Substitutions in a minibinder directed at an L,D-transpeptidase domain

The surface covered by the binder consisted mainly of β-strands, with exposed hydrophobic side chains bordered by charged residues and the chain's C-terminus. It belonged to an L,D-TPase catalytic domain-containing protein from Alphaproteobacteria.

Target sequence: MREAVQPAAIDDSGAKTESLQLASRTPSSFPKFHIRTTALPKLADMVLVRKGARTLSLMKDGGIIRSFRMALGKTPVGHKVFEGDGRTPEGFYTIDARRAASNFYKALHISYPRPDDVSRARALGASPGGAIMIHGLPNDISADYVGHPYEDWTDGCIAVTNAEMDEIWKMVSPGIPIVILP

Starting 66-residue minibinder: QRLSRRFQRIMDVAAREYLKDHPDAAGILALIRSAWDAALREPGARPDPDDEGALSPEELLRRYRR

Computed backbone of the complex, before any changes:
Amino acid sequence: MREAVQPAAIDDSGAKTESLQLASRTPSSFPKFHIRTTALPKLADMVLVRKGARTLSLMKDGGIIRSFRMALGKTPVGHKVFEGDGRTPEGFYTIDARRAASNFYKALHISYPRPDDVSRARALGASPGGAIMIHGLPNDISADYVGHPYEDWTDGCIAVTNAEMDEIWKMVSPGIPIVILP
Amino acid sequence: QRLSRRFQRIMDVAAREYLKDHPDAAGILALIRSAWDAALREPGARPDPDDEGALSPEELLRRYRR
């Protein structure tokens, strides 16, 4: 019994076509169905942060293509109101810049504050703050030292490990939205 | 004014994911208002006049009020 079992299956399954997928780990006896595409990383069209779940998800066409556990600001509940409050913003923003050289490895800038954030802080006589990023760990510091990811250790930024930041860096282009949910 | 279909799809995803953690409609309305305010202030976020499926703010809010 050899796997000739697959023969018919050659029908590509998929006969019509979808067989192309390959996906690809069909039994090795028929590798010719794999189409050699350029191996490009998937690009996200949206970043979704769920603060309560401590997840940062990269989205494409409404589906999750990658998720990461992440750490928040030291005051993890509630939308950021003013500089120094330790809160991570909530709402709709844009990833609007990259920082390849950061004190936290690599960073992506989030477009906080928006004008409404500024107005809210000023109504309290305060600065809204800024420089809210998705970033890696402090340079030359282990995850264990800051308690990552079990402690929320930032001043309002969203932190992942350096390896995770490398994945995010490849999949997220400036200009896409980020939605930060409580 | 009307939101583009791209923005509407982003809102649909965000609302769907919000409801997994928060089964209440008030948070969705706040999210929609935040996103709407952002869209009105961002250059290029305004509705595309050629977008046949664009919704007004009121139409979008109705989808999520329950």
């Amino acid at each position: 019994m050899r796997e000739a079992v697959q023969p018919a299956a050659i029908d590509d399954s998929g006969a019509k076509t979808e067989s192309l997928q390959l996906a690809s780990r069909t039994p090795s006896s028929f590798p010719k169905f794999h189409i050699r595409t350029t191996a490009l990383p998937k690009l996200a069209d949206m970043v979704l942060v769920r603060k309560g779940a401590r997840t940062l998800s990269l989205m494409k066409d409404g589906g999750i293509i990658r998720s990461f556990r992440m750490a928040l600001g030291k005051t993890p509940v509630g939308h950021k109101v003013f500089e120094g409050d330790g809160r991570t913003p909530e709402g709709f923003y844009t990833i609007d810049a990259r920082r390849a050289a950061s004190n936290f490895y690599k960073a992506l800038h989030i477009s906080y504050p928006r004008p409404d954030d500024v107005s809210r802080a000023r109504a309290l006589g305060a600065s809204p703050g800024g420089a809210i990023m998705i970033h890696g760990l402090p340079n030359d510091i282990s995850a264990d030292y800051v308690g990552h990811p079990y402690e929320d250790w930032t001043d309002g930024c969203i932190a992942v490990t350096n390896a995770e930041m490398d994945e995010i860096w490849k999949m997220v282009s400036p200009g896409i939205p980020i939605v930060i949910l409580p | 004014q009307r939101l583009s279909r791209r923005f509407q799809r982003i809102m649909d995803v965000a609302a769907r994911e919000y409801l997994k953690d928060h089964p209440d409609a008030a948070g969705i309305l706040a999210l929609i208002r935040s996103a709407w305010d952002a869209a009105l202030r961002e250059p290029g976020a305004r509705p595309d006049p050629d977008d046949e499926g664009a919704l007004s703010p009121e139409e979008l809010l109705r989808r999520y009020r329950r």

All structures and binding outcomes were computed, not measured. Each candidate was made from the best design so far, and its substitutions were carried forward only where stated.

The first candidate carried Ile10→Gln/Arg16→Lys in binder helix 1. Ile10 had rested against target Met46, Phe92 and Pro177, while Arg16 hydrogen-bonded to the backbone of target Gly62. Of the two designs, the starting one was the better predicted binder. The candidate had no reliable bound arrangement, perhaps because polar glutamine suited that hydrophobic patch poorly, although either substitution could have contributed.

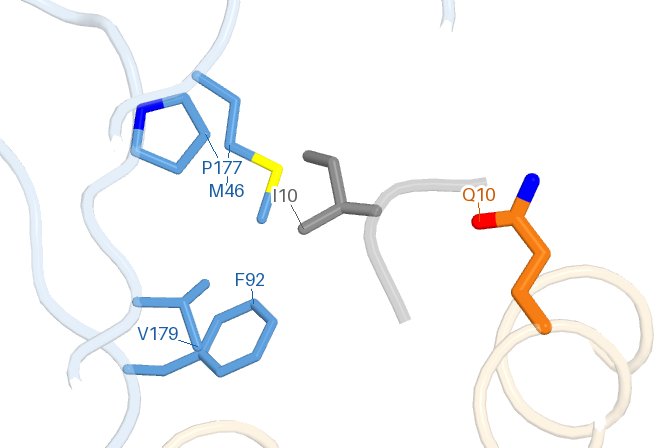
Ile10→Gln overlaid on the earlier pose near target Met46, Phe92 and Pro177, with the old side chain gray, the new one orange and target residues blue. In every panel, a dashed line is a polar contact in that particular model; a bond that most other predictions lack is treated as absent in the text.

Glu17→Ser/Arg41→Ala replaced a helix 1 residue touching target Leu48 and a helix 2 residue touching target Pro115. With this pair, the binder was expected to bind less tightly. Its placement was uncertain; shorter side chains and serine's weak helix preference were both plausible causes.

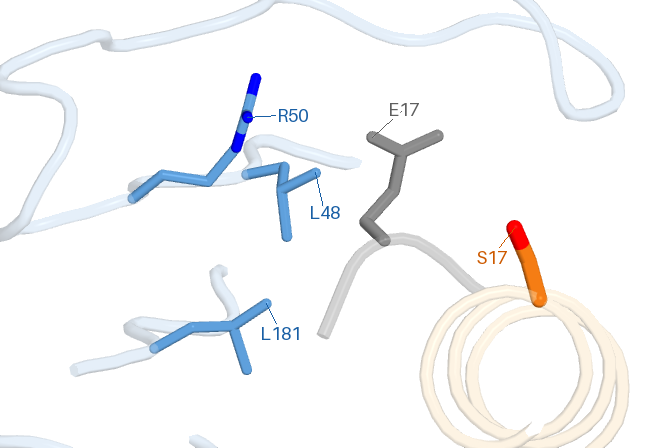
Glu17→Ser overlaid on the earlier pose near target Leu48, Arg50 and Leu181.

Glu17→Val altered only the residue touching target Leu48. Versus the starting design, it was predicted to bind far worse. No dependable complex emerged. Valine removed the negative charge and branches at its β-carbon, which helices accommodate poorly.

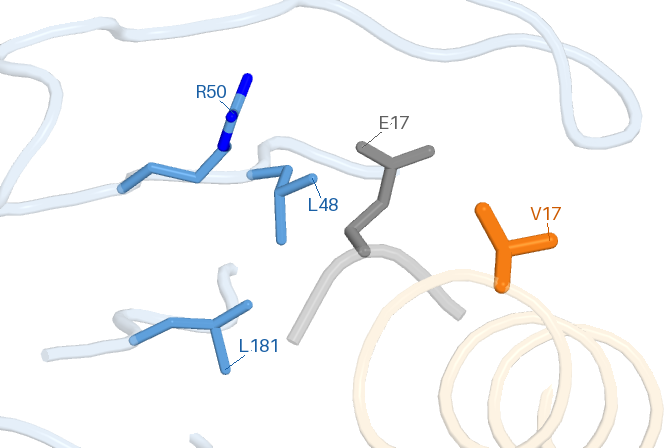
Glu17→Val overlaid on the earlier pose near target Leu48, Arg50 and Leu181.

Ile10→Leu/Glu17→Thr changed the residues lying against the target's Met46 patch and Leu48, respectively. According to the model, the pair probably impaired recognition severely. The interface was unresolved. Threonine shares valine's branching, but leucine's different shape could also have mattered.

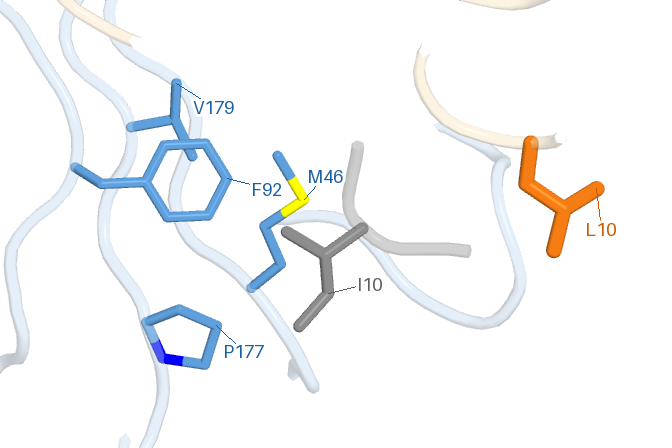
Ile10→Leu overlaid on the earlier pose near target Met46, Phe92 and Pro177.

His22→Leu replaced a loop residue that leaned on the target's terminal Pro182 and hydrogen-bonded to its backbone. Predicted engagement was greatly reduced relative to the starting design. The binder could not be placed reliably, possibly because leucine's side chain cannot form hydrogen bonds.

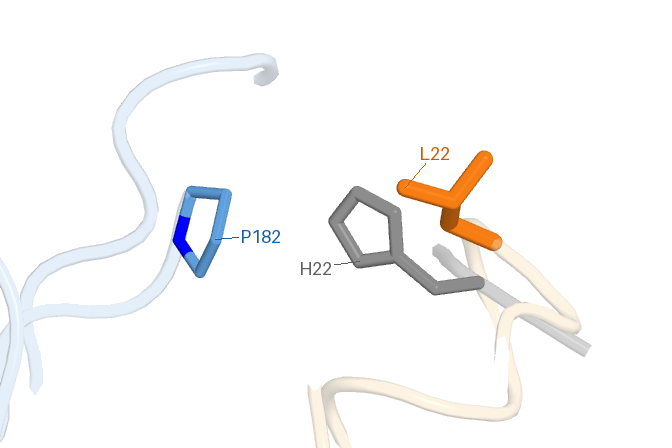
His22→Leu beside target Pro182.

His22→Asn/Tyr64→Leu changed the same neighbour of target Pro182, along with a helix 3 residue lacking steady target contact. The pair reduced predicted affinity. No trustworthy pose resulted, hinting that polarity alone could not replace histidine's ring, though the helix 3 change confounded this reading.

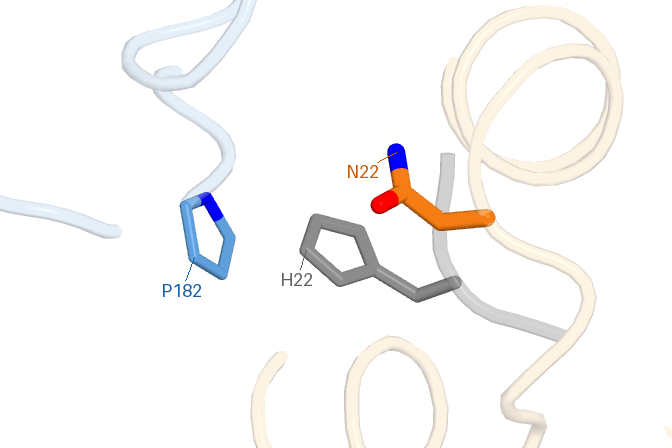
His22→Asn beside target Pro182.

In Tyr18→Val/Leu31→Lys, the helix 1 tyrosine had touched target Pro182 and the helix 2 leucine target Leu181. Between this candidate and the starting design, the prediction strongly favored the latter. New contacts could not be assigned, but shrinking one side chain and charging the other probably weakened hydrophobic packing.

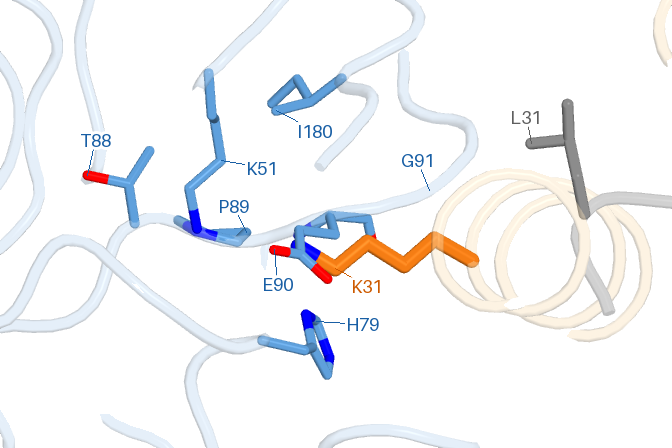
Leu31→Lys overlaid on the earlier pose near target Lys51, Glu90, Gly91 and Ile180.

Met11→Val altered a helix 1 residue with no persistent target contact. It was predicted to bind about as well as the starting design. Val11 reached target Phe92 while binder Leu31 lost target Leu181, changes that may have offset each other.

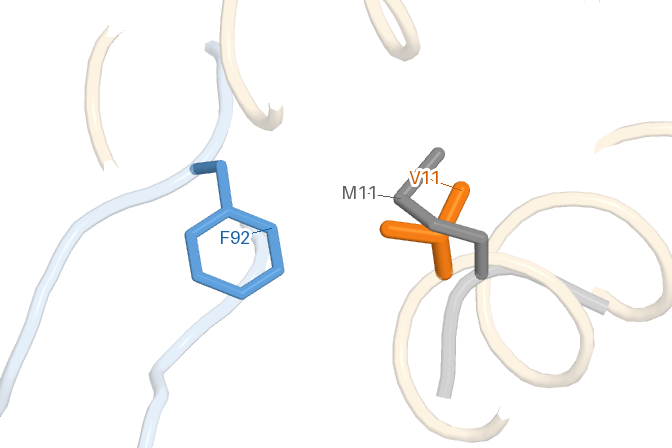
Met11→Val beside target Phe92, with the old binder overlaid on the new pose.

Met11→Gln/Ala38→Glu changed that methionine and a helix 2 alanine that grazed target Arg114. In the model, recognition was probably much impaired. No convincing complex formed. Glutamate might have paired with the arginine, but could also have crowded target Phe92, and glutamine's share was unknown.

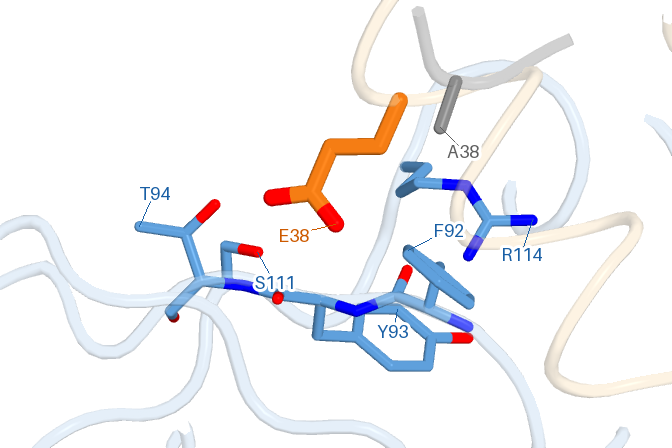
Ala38→Glu overlaid on the earlier pose near target Phe92, Thr94 and Arg114.

Ala35→Leu enlarged a helix 2 residue resting on target Phe92. Computed engagement improved greatly, and this candidate became the best design so far. Leu35 contacted target Gly91, Phe92 and Val179, probably filling hydrophobic space that alanine had left open. Binder Ala39 and Glu42 also reached Phe92, and Glu42 hydrogen-bonded to target Thr94. Binder Ser34 lost its hydrogen bond to target Arg114, and binder Arg41 left target Pro115.

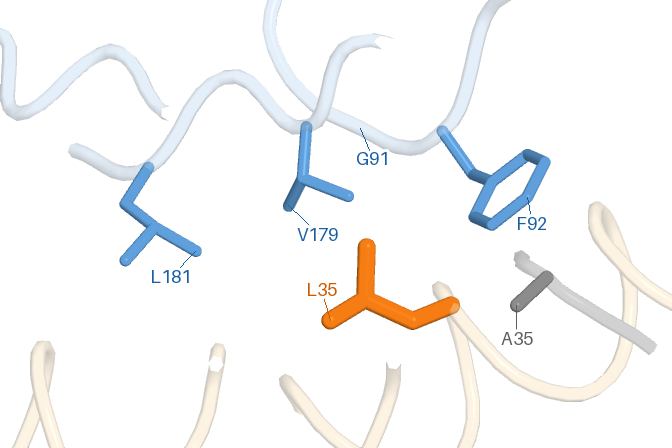
Ala35→Leu among target Gly91, Phe92, Val179 and Leu181.

On the Leu35 background, Glu17→Ile replaced the glutamate against target Leu48. The substitution sharply reduced predicted affinity. The bound arrangement was uncertain, as with valine, suggesting that added hydrophobicity could not compensate for β-branching here.

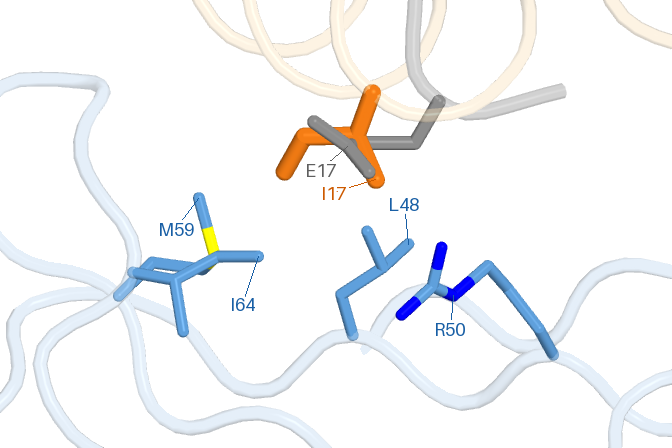
Glu17→Ile near target Leu48, Arg50, Met59 and Ile64.

Glu17→Ala/Ala39→Val changed residues touching target Leu48 and, from helix 2, target Phe92. Neither this candidate nor the Leu35 design was the clearly better predicted binder. Ala17 only brushed target Leu48, Arg50 and Leu181, and Val39 stayed against Phe92. Binder Met11, Arg16 and Glu42 lost contacts they had held with target Phe92, Gly62 and Thr94, respectively. Glutamate thus seemed dispensable in this pairing, perhaps because alanine supports a helix well.

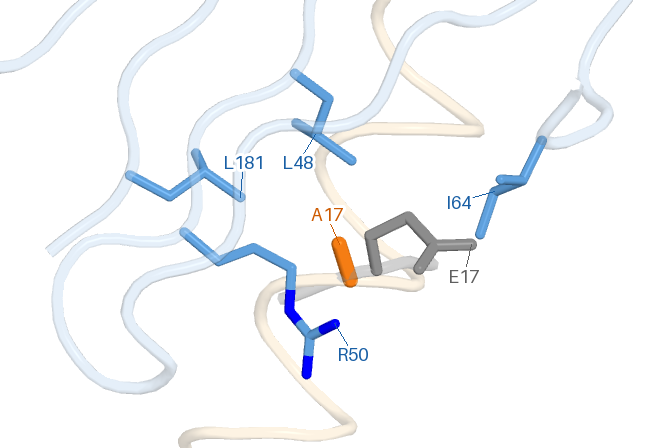
Glu17→Ala near target Leu48, Arg50, Ile64 and Leu181.

Glu17→Lys reversed the charge of the residue lying on target Leu48. The binder was then expected to bind much less tightly. Its position was poorly defined, and repulsion from nearby target Arg50 offered a likely explanation.

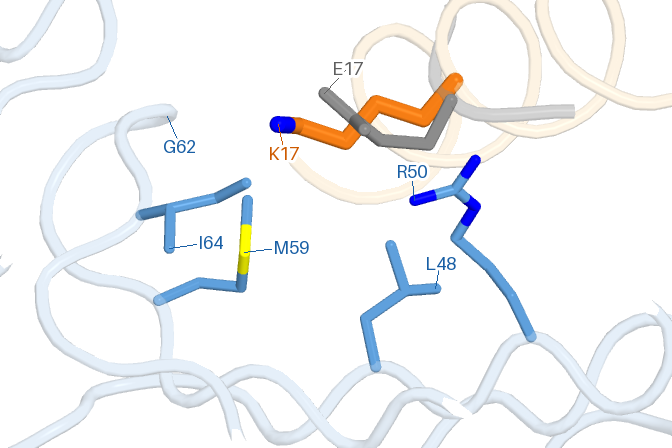
Glu17→Lys overlaid on the earlier pose near target Leu48, Arg50 and Met59.

Phe7→Tyr/Leu35→Arg altered the helix 1 ring touching target Phe92 and the leucine spanning target Gly91, Phe92 and Val179. Against the best design so far, it was predicted to bind far worse. No credible interface emerged. Burying arginine's charge was probably costly, although tyrosine's hydroxyl could have contributed.

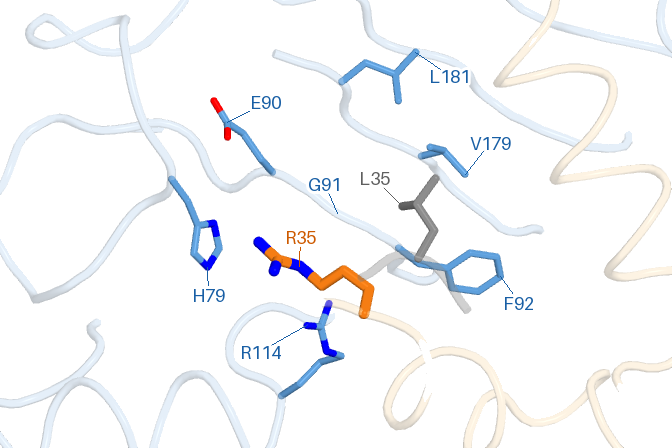
Leu35→Arg overlaid on the earlier pose near target Gly91, Phe92 and Val179.

Leu29→Thr/Leu31→Phe changed two helix 2 leucines, of which only Leu31 steadily touched the target, at Leu181. The model indicated probably enhanced recognition, and both substitutions were carried forward. Phe31 lay against target Gly91, Leu181 and Pro182, whereas Thr29 made no lasting contact. Binder Ala38 reached target Phe92, and binder Lys20 approached the similarly charged target Arg50. The broader aromatic surface plausibly helped, but the two substitutions were not separated.

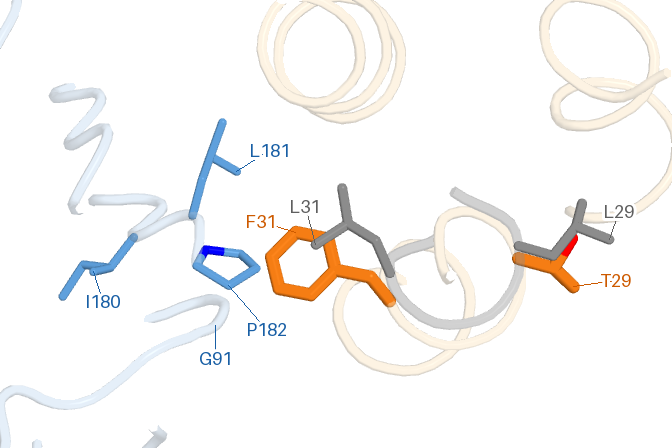
Leu29→Thr/Leu31→Phe with target Gly91, Ile180, Leu181 and Pro182.

Ile28→Ala/Phe31→Ile replaced that ring, spread over the target's C-terminal residues, and a helix 2 isoleucine without steady target contact. Modelled engagement fell relative to the best design so far. Ile31 retained only target Pro182, and Ala28 remained off the interface. Binder Ala38 left target Phe92, and binder Lys20 left target Arg50. Target Arg114 gained a hydrogen bond with Ala38's backbone and a salt bridge with binder Glu42. These apparently could not offset the lost packing, although Ala28 might also have loosened the binder's fold.

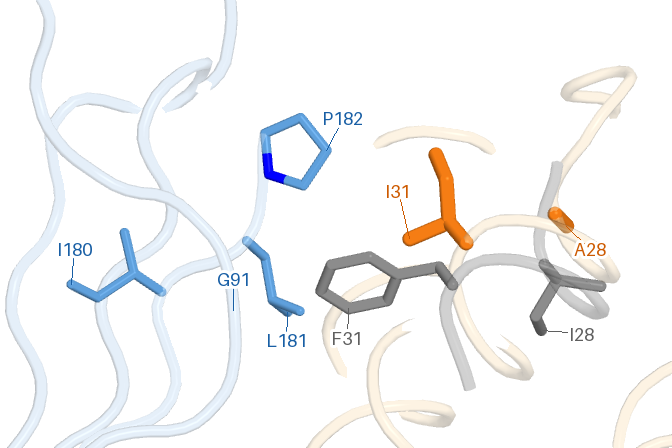
Ile28→Ala/Phe31→Ile with target Gly91, Ile180, Leu181 and Pro182.

Arg41→Gln/Tyr64→His changed residues in helices 2 and 3 that had no stable target contact in the best design so far. The pair was roughly neutral for predicted affinity. Neither new residue engaged the target, which probably explained the tolerance, although the charge of binder Lys20 no longer lay close to target Arg50.

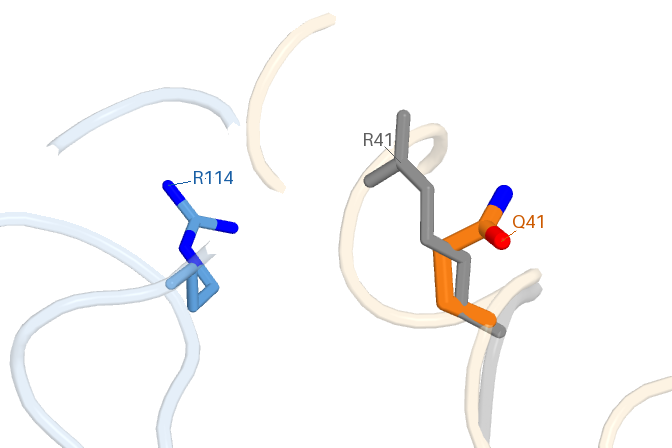
Arg41→Gln with target Arg114.

The best design overall carried Leu29→Thr/Leu31→Phe/Ala35→Leu. It had a confidently modelled interface and was predicted to bind far better than the starting design.

Final sequence: QRLSRRFQRIMDVAAREYLKDHPDAAGITAFIRSLWDAALREPGARPDPDDEGALSPEELLRRYRR

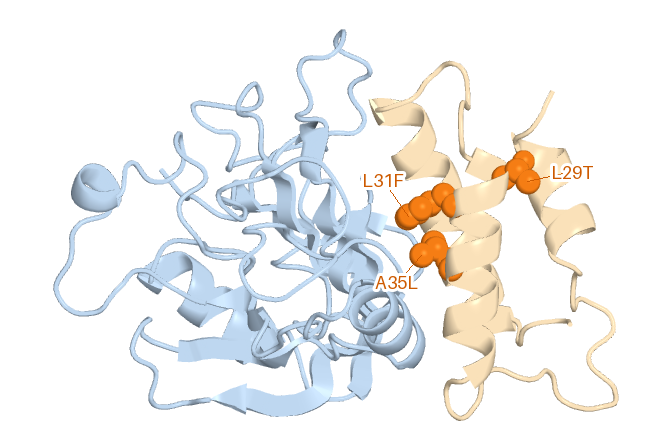
The final complex, with the target pale blue, the binder pale orange and side chains differing from the start as orange spheres.

Taken together, the predictions favored broad hydrophobic coverage from target Phe92 to the C-terminus. On binder helix 2, this meant leucine at position 35 against target Gly91, Phe92 and Val179, and probably an aromatic ring at 31 over target Leu181 and Pro182. On helix 1, nonpolar Phe7, Ile10, Met11 and Val13 covered the patch around target Met46 and Phe92. Binder Tyr18 and His22 flanked target Pro182. At the margins, binder Glu17 and Asp21 formed salt bridges with target Arg50, and binder Arg9 paired with target Asp61.

At binder position 17, the predictions favored glutamate, tolerated alanine alongside Val39, and disfavored β-branched or positive side chains. They also disfavored replacing His22. Polar or charged residues at binder positions 10, 31, 35 and 38 appeared best avoided, although each was examined only together with another substitution.